# Nanobody variants against a bacterial CENP-V/GFA domain protein

Let us begin with a leucine. It sat on a strand of our target, a bacterial CENP-V/GFA domain-containing protein, just after two consecutive prolines, and the starting nanobody engaged it through both packing and a backbone hydrogen bond.

The target sequence was: MSVTGRCFCGAVRFEFGQPPLAARACWCRDCQYLSSGNASVNAIFRTEGFRLSGTVAEYVSQADSGATMRRRFCPTCGTPLFAHSVDRPDVMVVRVGALDDPALGRPGGYIWTGSAPDWGHVDPTLENCPGQPGAVRRG

The starting nanobody was: QLQLVESGGGLVQAGGSLRLSCTASGSTKNAGWFRQGPGKEREFVAVIESNGTGTYYVDSVKGRFTISRDNAKNTLYLQMNSLKSEDTAVYYCAAIKHYFDFEWAYWGKGTRVTVSS

Predicted complex (target, then binder):
Amino acid sequence: MSVTGRCFCGAVRFEFGQPPLAARACWCRDCQYLSSGNASVNAIFRTEGFRLSGTVAEYVSQADSGATMRRRFCPTCGTPLFAHSVDRPDVMVVRVGALDDPALGRPGGYIWTGSAPDWGHVDPTLENCPGQPGAVRRG
Amino acid sequence: QLQLVESGGGLVQAGGSLRLSCTASGSTKNAGWFRQGPGKEREFVAVIESNGTGTYYVDSVKGRFTISRDNAKNTLYLQMNSLKSEDTAVYYCAAIKHYFDFEWAYWGKGTRVTVSS
Repeated sequence: MSVTGRCFCGAVRFEFGQPPLAARACWCRDCQYLSSGNASVNAIFRTEGFRLSGTVAEYVSQADSGATMRRRFCPTCGTPLFAHSVDRPDVMVVRVGALDDPALGRPGGYIWTGSAPDWGHVDPTLENCPGQPGAVRRG
Repeated sequence: QLQLVESGGGLVQAGGSLRLSCTASGSTKNAGWFRQGPGKEREFVAVIESNGTGTYYVDSVKGRFTISRDNAKNTLYLQMNSLKSEDTAVYYCAAIKHYFDFEWAYWGKGTRVTVSS
């Protein structure tokens, strides 16, 4: 299986050899900045087998979770593409808008819902969390 | 803790069929099958979404393998038809329990499939 994507202008292209293990929508303020005021829909991929062509630019920031995030985007068109936690090199986040097949990014839940504006959509029938979910499920 | 147990592996002739099962001790979200052939790294085989709406296959098995699930029984299936010697591997089921998981966190111990010519 080849899961492919690109930035808006096409200068950056990427692929994975397997589907994302999960996708979710994030309403944290950082994600709102990146998504023009909406939640960012993020697909979680294993880094193994990731292939990239083109040049990405990077902005390093501290996420609301406390993680140091490397946020990658196309320097030509500005399309947000990836995020990497410094602490988890084995996984990476792909912004679902960059996928050639956006159906692969159907969110299974919502995080940081406490930061959503009152008009921000949260599906109450799915898993949701007002802040950052734990890295390991408890109880 | 979620536990996954595979069954249904065995020896089968090329061109034959086999059905693998994976029973979970509780509900899962996305789940799938992976395999590791002799001298090879573990590879993705098939994934199914929690409600069955999306299924995904590695290209080498498309049209031959079918993933399905019975959520009432917490059971995942892999129907393997038109088996080839290259399908010889230990087959593992894997799952996430929450869409907030960052990895395939739960794995079975595997079931061996041997395809003889």

All structures and binding effects here were computed, and would need experiments to confirm them. Residues are numbered sequentially along each chain, without an antibody numbering scheme.

That leucine was the target's Leu21. The binder's Asn30 bonded to its backbone, while Ile96 and Trp104, from the third binding loop, CDR3, rested against it. The middle of CDR3 ran along target Arg24, and the binder's Phe44, Val47 and Tyr56 gathered around target Pro19. Each design below was made from, and compared with, the best one so far, which I will call the template.

1. We start with Val47Trp, at the edge of the binder's CDR2, which left the modelled interaction about as strong as before. Valine had touched target Pro19. Tryptophan kept that contact, reached target Leu104 and hydrogen-bonded to the backbone of Pro20. The binder also gained contacts at the target's N-terminus, but its Tyr99 lost a backbone bond to target Arg24. Gains and losses may have cancelled, and the template kept valine.

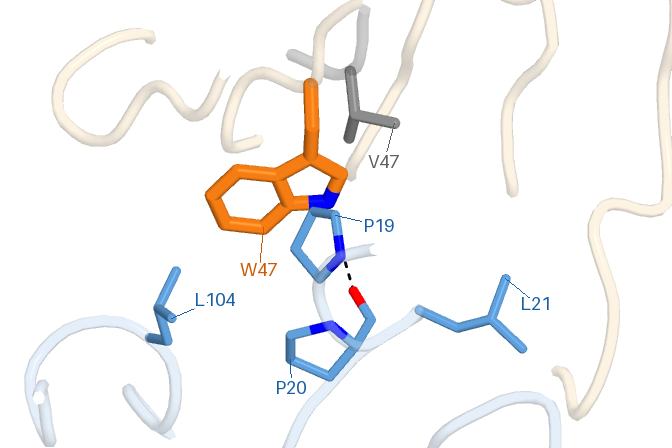
Val47Trp, with the old side chain in gray, the new one in orange, and target Pro19, Pro20, Leu21 and Leu104 in blue. Each close-up shows one of several predicted models, with close polar atoms joined by dashes; the text goes by what most predictions agree on, which may be fewer bonds.

2. Phe100Tyr, in the middle of CDR3, was predicted to bind more weakly. Phenylalanine had nestled among target Gly109, Tyr110, Ile111, Glu127, Asn128, Cys129 and Pro133, with its backbone bonded to Arg24. The tyrosine design could not be placed reliably, so its contacts are unknown. Tyrosine adds only a hydroxyl, but a snug pocket may have offered that group neither room nor a partner. Phenylalanine stayed.

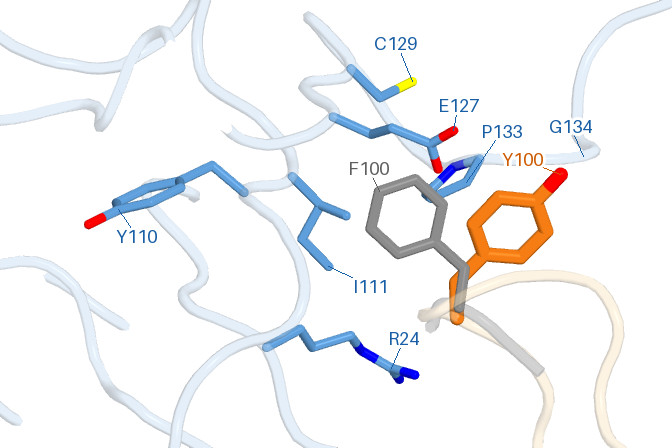
Phe100Tyr among target Arg24, Tyr110, Ile111, Glu127, Cys129 and Pro133.

3. Two residues along the loop, Phe102Trp was neither favored nor disfavored by the calculation. The phenyl ring had lain against target Arg24 and Ile44, and the larger indole extended to Arg88 and Val93 as well. Covering more surface apparently brought no net benefit in this partly charged patch, and the mutation was dropped.

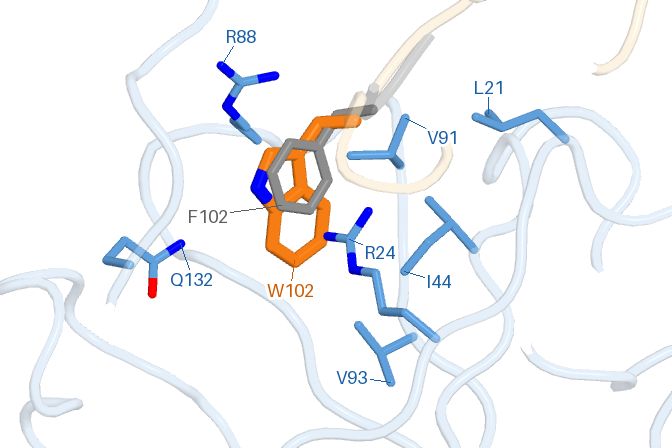
Phe102Trp beside target Arg24, Ile44, Arg88, Val91 and Val93.

4. Next came Glu103Arg, a charge reversal in CDR3, which was predicted to destabilize the complex greatly. Glutamate had formed a salt bridge with target Arg88, although it also lay near the like-charged Asp90. No dependable arrangement emerged for the arginine design. A reasonable inference is that attraction to target Arg88 became repulsion, which the nearby aspartate could not offset. The template retained glutamate.

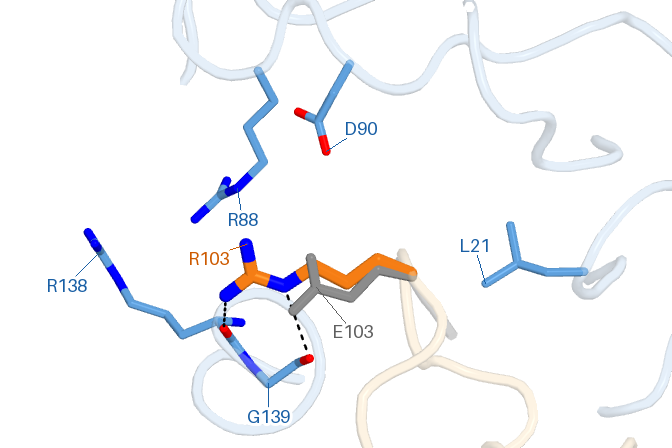
Glu103Arg near target Arg88, Asp90 and Arg138.

5. With Glu49Tyr, in CDR2, the modelled interaction got much stronger. Glutamate had made no lasting contact with the target. Tyrosine lay against target Pro20 and Leu104 and hydrogen-bonded to the Pro20 backbone. Its neighbors joined in: binder Asn51 met target Arg106 and bonded to its backbone, and binder Tyr56 bonded to target Asp101. An aromatic ring suits a proline and leucine surface better than a carboxylate does, and it probably helped seat the whole loop. This design became the template.

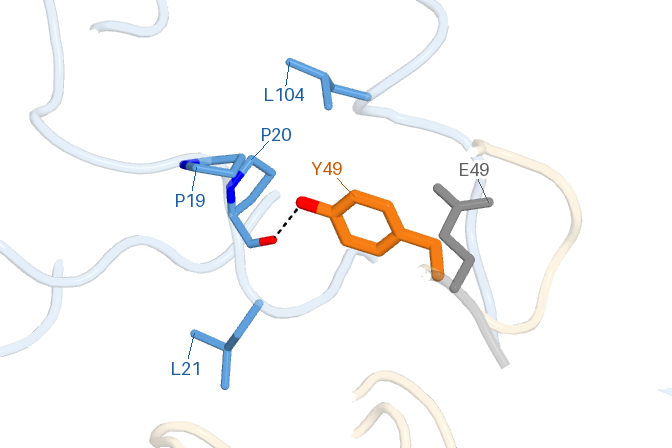
Glu49Tyr beside target Pro19, Pro20, Leu21 and Leu104.

6. Back in CDR3, Phe102Asp outperformed that template in silico. The ring had rested on target Arg24, Ile44 and Val91, and aspartate exchanged this packing for a salt bridge with target Arg88. Recall that a larger ring had made no difference here. With arginines close by, a complementary charge seems to have been worth more than aromatic bulk. Asp102 was carried forward alongside Tyr49.

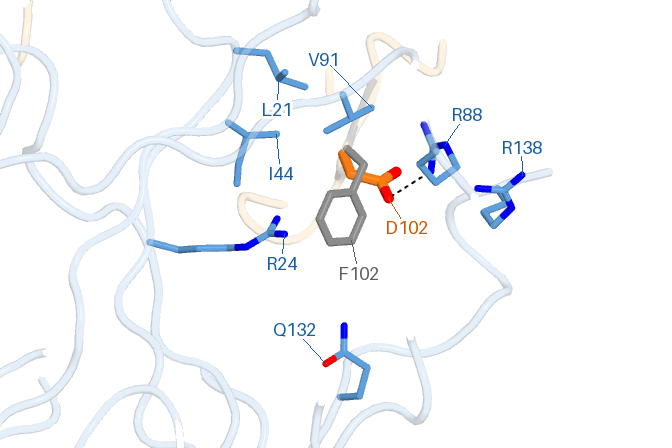
Phe102Asp among target Arg24, Ile44, Arg88 and Val91.

7. Thr53Gly removed a side chain from CDR2, and predicted binding was essentially unchanged. Threonine had leaned on target Leu104, whereas glycine only grazed Arg106. Elsewhere, binder Asp101 picked up target Val136, and binder Tyr99 let go of target Ala22. The threonine contact thus appeared dispensable, but with nothing gained, the template stayed as it was.

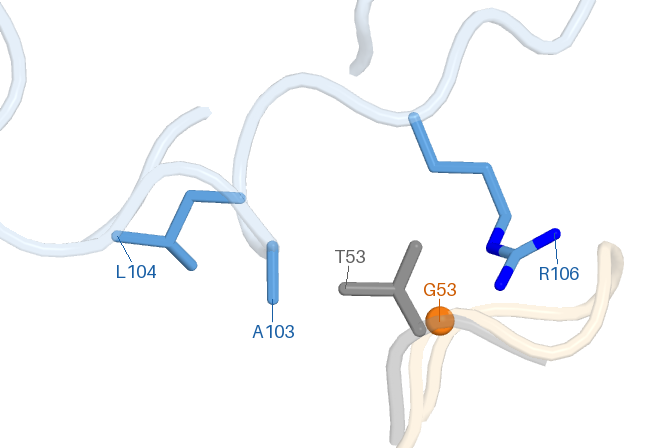
Thr53Gly near target Ala103, Leu104 and Arg106.

8. Toward the end of CDR3, Ala105Val performed on a par with the template in silico. Neither side chain held a persistent contact with the target, so the extra hydrophobic bulk presumably had nothing to act on. Alanine was kept.

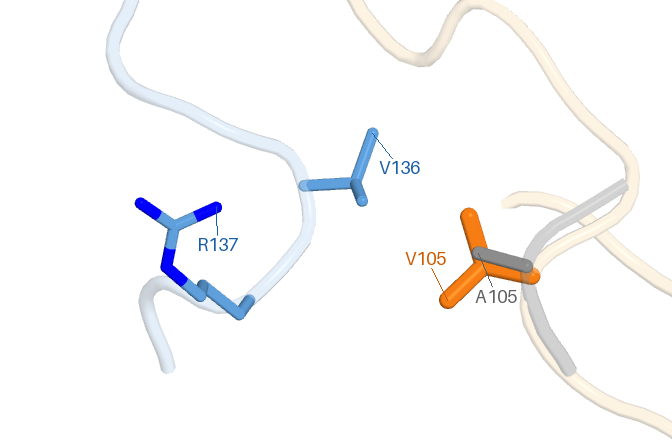
Ala105Val with target Val136 and Arg137.

9. His98Ser, earlier in the same loop, was predicted to bind more tightly. Histidine had both pressed against target Glu127 and hydrogen-bonded to it, and serine kept only the hydrogen bond. The contacts alone do not explain the gain, though a small hydroxyl side chain may have made that bond with less crowding. Ser98 joined the template.

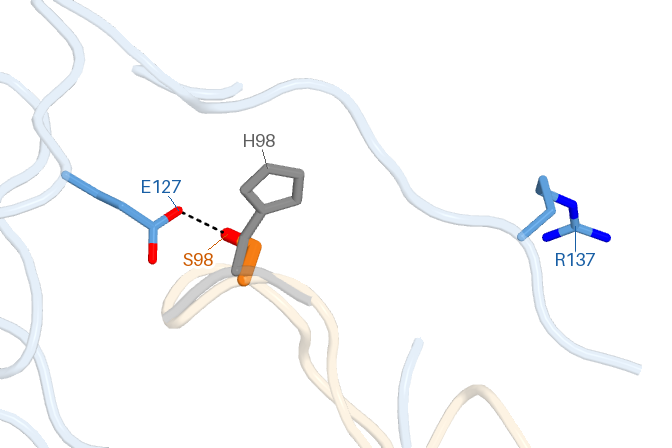
His98Ser beside target Glu127 and Arg137.

10. Returning to CDR2, Tyr49Val was strongly disfavored by the calculation. Tyrosine's packing against target Pro20 and Leu104 disappeared, as did its bond to the Pro20 backbone, and valine found no stable partner. Binder Asn51 also lost its hold on target Arg106. Since neither glutamate nor valine engaged this surface, the position probably depended on tyrosine's reach, ring and hydroxyl in some combination. Tyrosine remained.

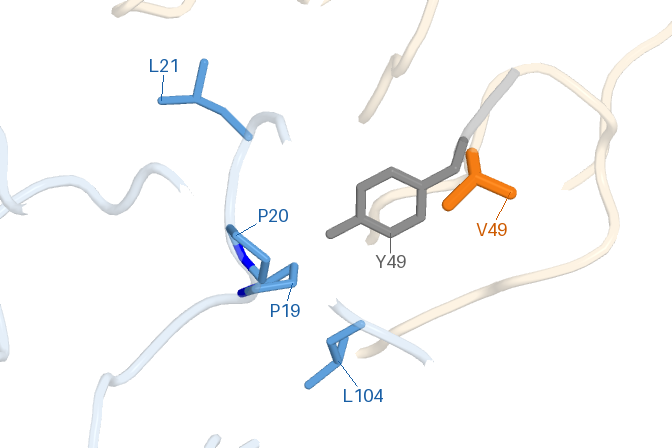
Tyr49Val near target Pro19, Pro20, Leu21 and Leu104.

11. Glu103Asp shortened a CDR3 acid by one carbon and left the predicted stability of the complex about level. In this template, glutamate had formed salt bridges with target Arg88 and Arg138. Aspartate paired with target Arg46 instead and touched Val91, while binder Ile96 slipped off target Leu21. Set beside the arginine design, this suggested that charge mattered more than length, with several target arginines available as partners. Glutamate stayed in place.

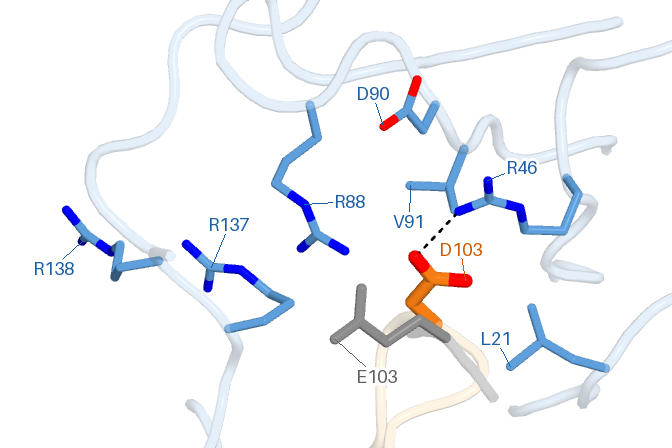
Glu103Asp among target Arg46, Arg88, Asp90, Val91 and Arg138.

12. With Phe100His, at the center of CDR3, the modelled interaction got weaker. Histidine preserved the backbone bond to target Arg24 and the contacts with Gly109, Ile111, Glu127 and Pro133, and it added a hydrogen bond to the Glu127 backbone. However, it no longer reached target Tyr110, Asn128 or Cys129. The smaller, more polar ring likely filled the pocket less well, which fits with tyrosine, also more polar, having fallen short. The template kept phenylalanine.

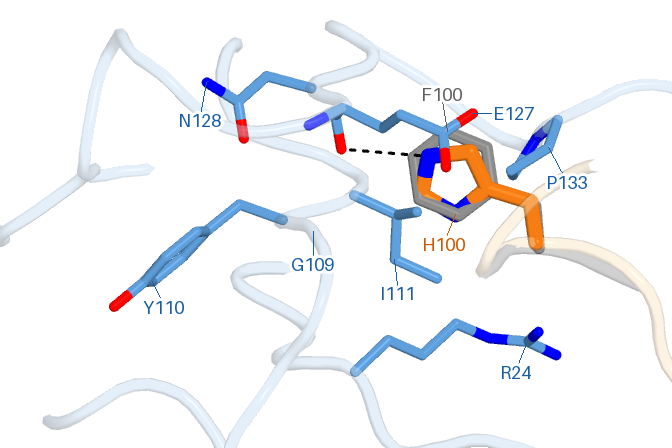
Phe100His among target Arg24, Gly109, Tyr110, Ile111, Glu127, Asn128 and Pro133.

13. Trp104Ile, late in CDR3, underperformed in silico by a wide margin. Tryptophan had covered our opening residue, target Leu21, and hydrogen-bonded to target Gln18. Isoleucine merely brushed target Arg88, and the binder shifted. Its Ile96 left target Leu21, its Tyr99 and Asp101 lost backbone bonds to target Glu127 and Arg24 respectively, and its Arg42 came near the like-charged target Arg46. A new contact between binder Phe44 and target Met1 did not make up for this. The broad indole seems to have braced the loop, and it was retained.

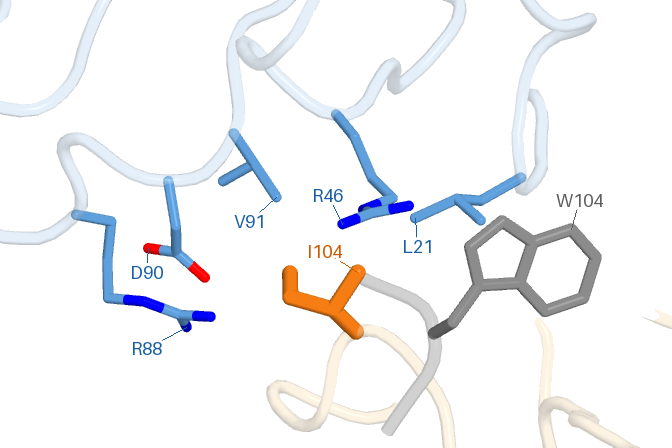
Trp104Ile, with the old binder laid onto the new pose, near target Leu21, Arg46, Arg88, Asp90 and Val91.

14. At the edge of CDR2 again, Val47Leu was predicted to bind about as tightly as the template. Valine by now only skimmed target Pro19, and the longer leucine settled against it. As with tryptophan earlier, added contact brought no clear advantage, suggesting a tolerant position. Valine stayed.

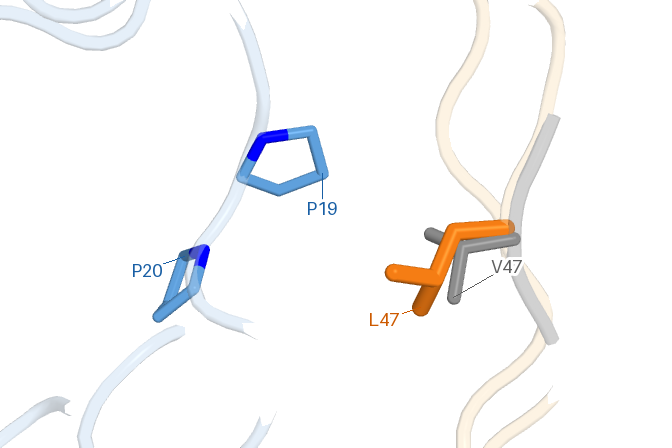
Val47Leu beside target Pro19 and Pro20.

15. Thr53Trp, within CDR2, was predicted to destabilize the complex. Where threonine had touched target Leu104, tryptophan lay on target Arg106, and binder Asn51 lost its packing and hydrogen bonds to that arginine. Because glycine had been tolerated, losing the threonine was an unlikely cause. More plausibly, the bulky ring displaced a useful neighbor. The mutation was set aside.

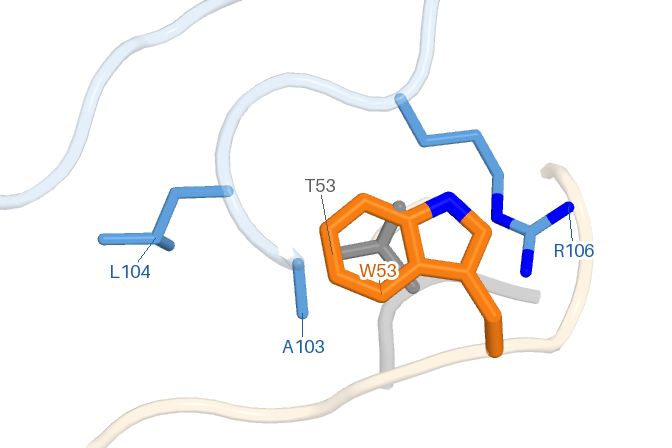
Thr53Trp near target Ala103, Leu104 and Arg106.

16. Asp102Glu lengthened a CDR3 acid, and the calculation showed no real preference. In this template, aspartate had formed salt bridges with target Arg24 and Arg88, and its backbone had bonded to Arg46. Glutamate kept all of these and added packing against target Arg24, Ile44 and Val91. However, binder Asp101 lost its backbone bond to target Arg24, and binder Glu103 lost its bridge to target Arg88. These changes may have balanced out, and aspartate was kept.

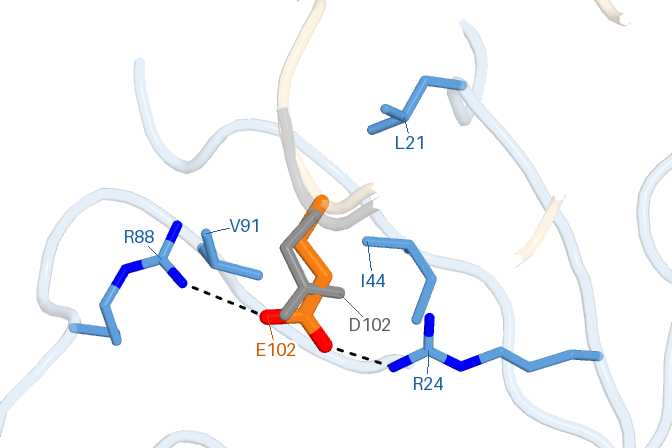
Asp102Glu among target Arg24, Ile44, Arg88 and Val91.

The best design of the series was therefore Glu49Tyr/His98Ser/Phe102Asp. It was predicted to bind far more tightly than the starting nanobody, and its interface was modelled with confidence.

Its sequence was: QLQLVESGGGLVQAGGSLRLSCTASGSTKNAGWFRQGPGKEREFVAVIYSNGTGTYYVDSVKGRFTISRDNAKNTLYLQMNSLKSEDTAVYYCAAIKSYFDDEWAYWGKGTRVTVSS

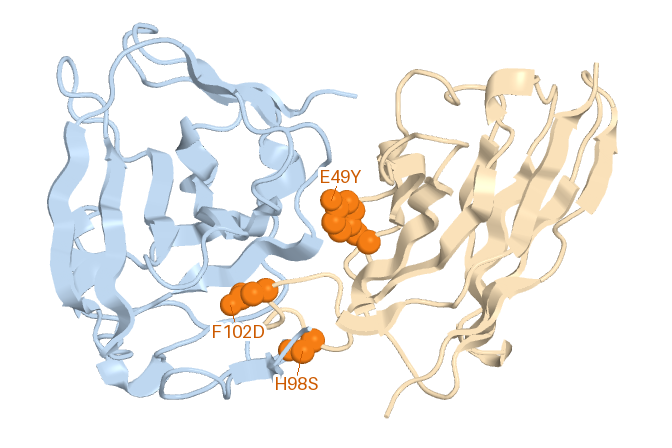
The whole final complex, with the target in pale blue, the binder in pale orange, and the Glu49Tyr/His98Ser/Phe102Asp side chains as orange spheres.

So what did this target want from a binder? The predictions favored aromatic anchors at three binder positions: Tyr49 against target Pro20 and Leu104, Phe100 in the pocket around target Ile111 and Pro133, and Trp104 over target Leu21. They favored acids, of either length, at binder positions 102 and 103, facing target Arg88 and the surrounding arginines, and a small hydrogen-bonding serine at 98, facing target Glu127. Hydrogen bonds involving the backbone, from CDR3 to target Arg24 and from binder Asn51 to target Arg106, also appeared worth preserving.

The predictions disfavored smaller aliphatic side chains at binder positions 49 and 104, more polar rings at 100, a positive charge at 103 and a bulky ring at 53. They were indifferent to the larger side chains tried at 47 and 105. Overall, they favored matching each side chain to the chemistry opposite it over simply adding contacts.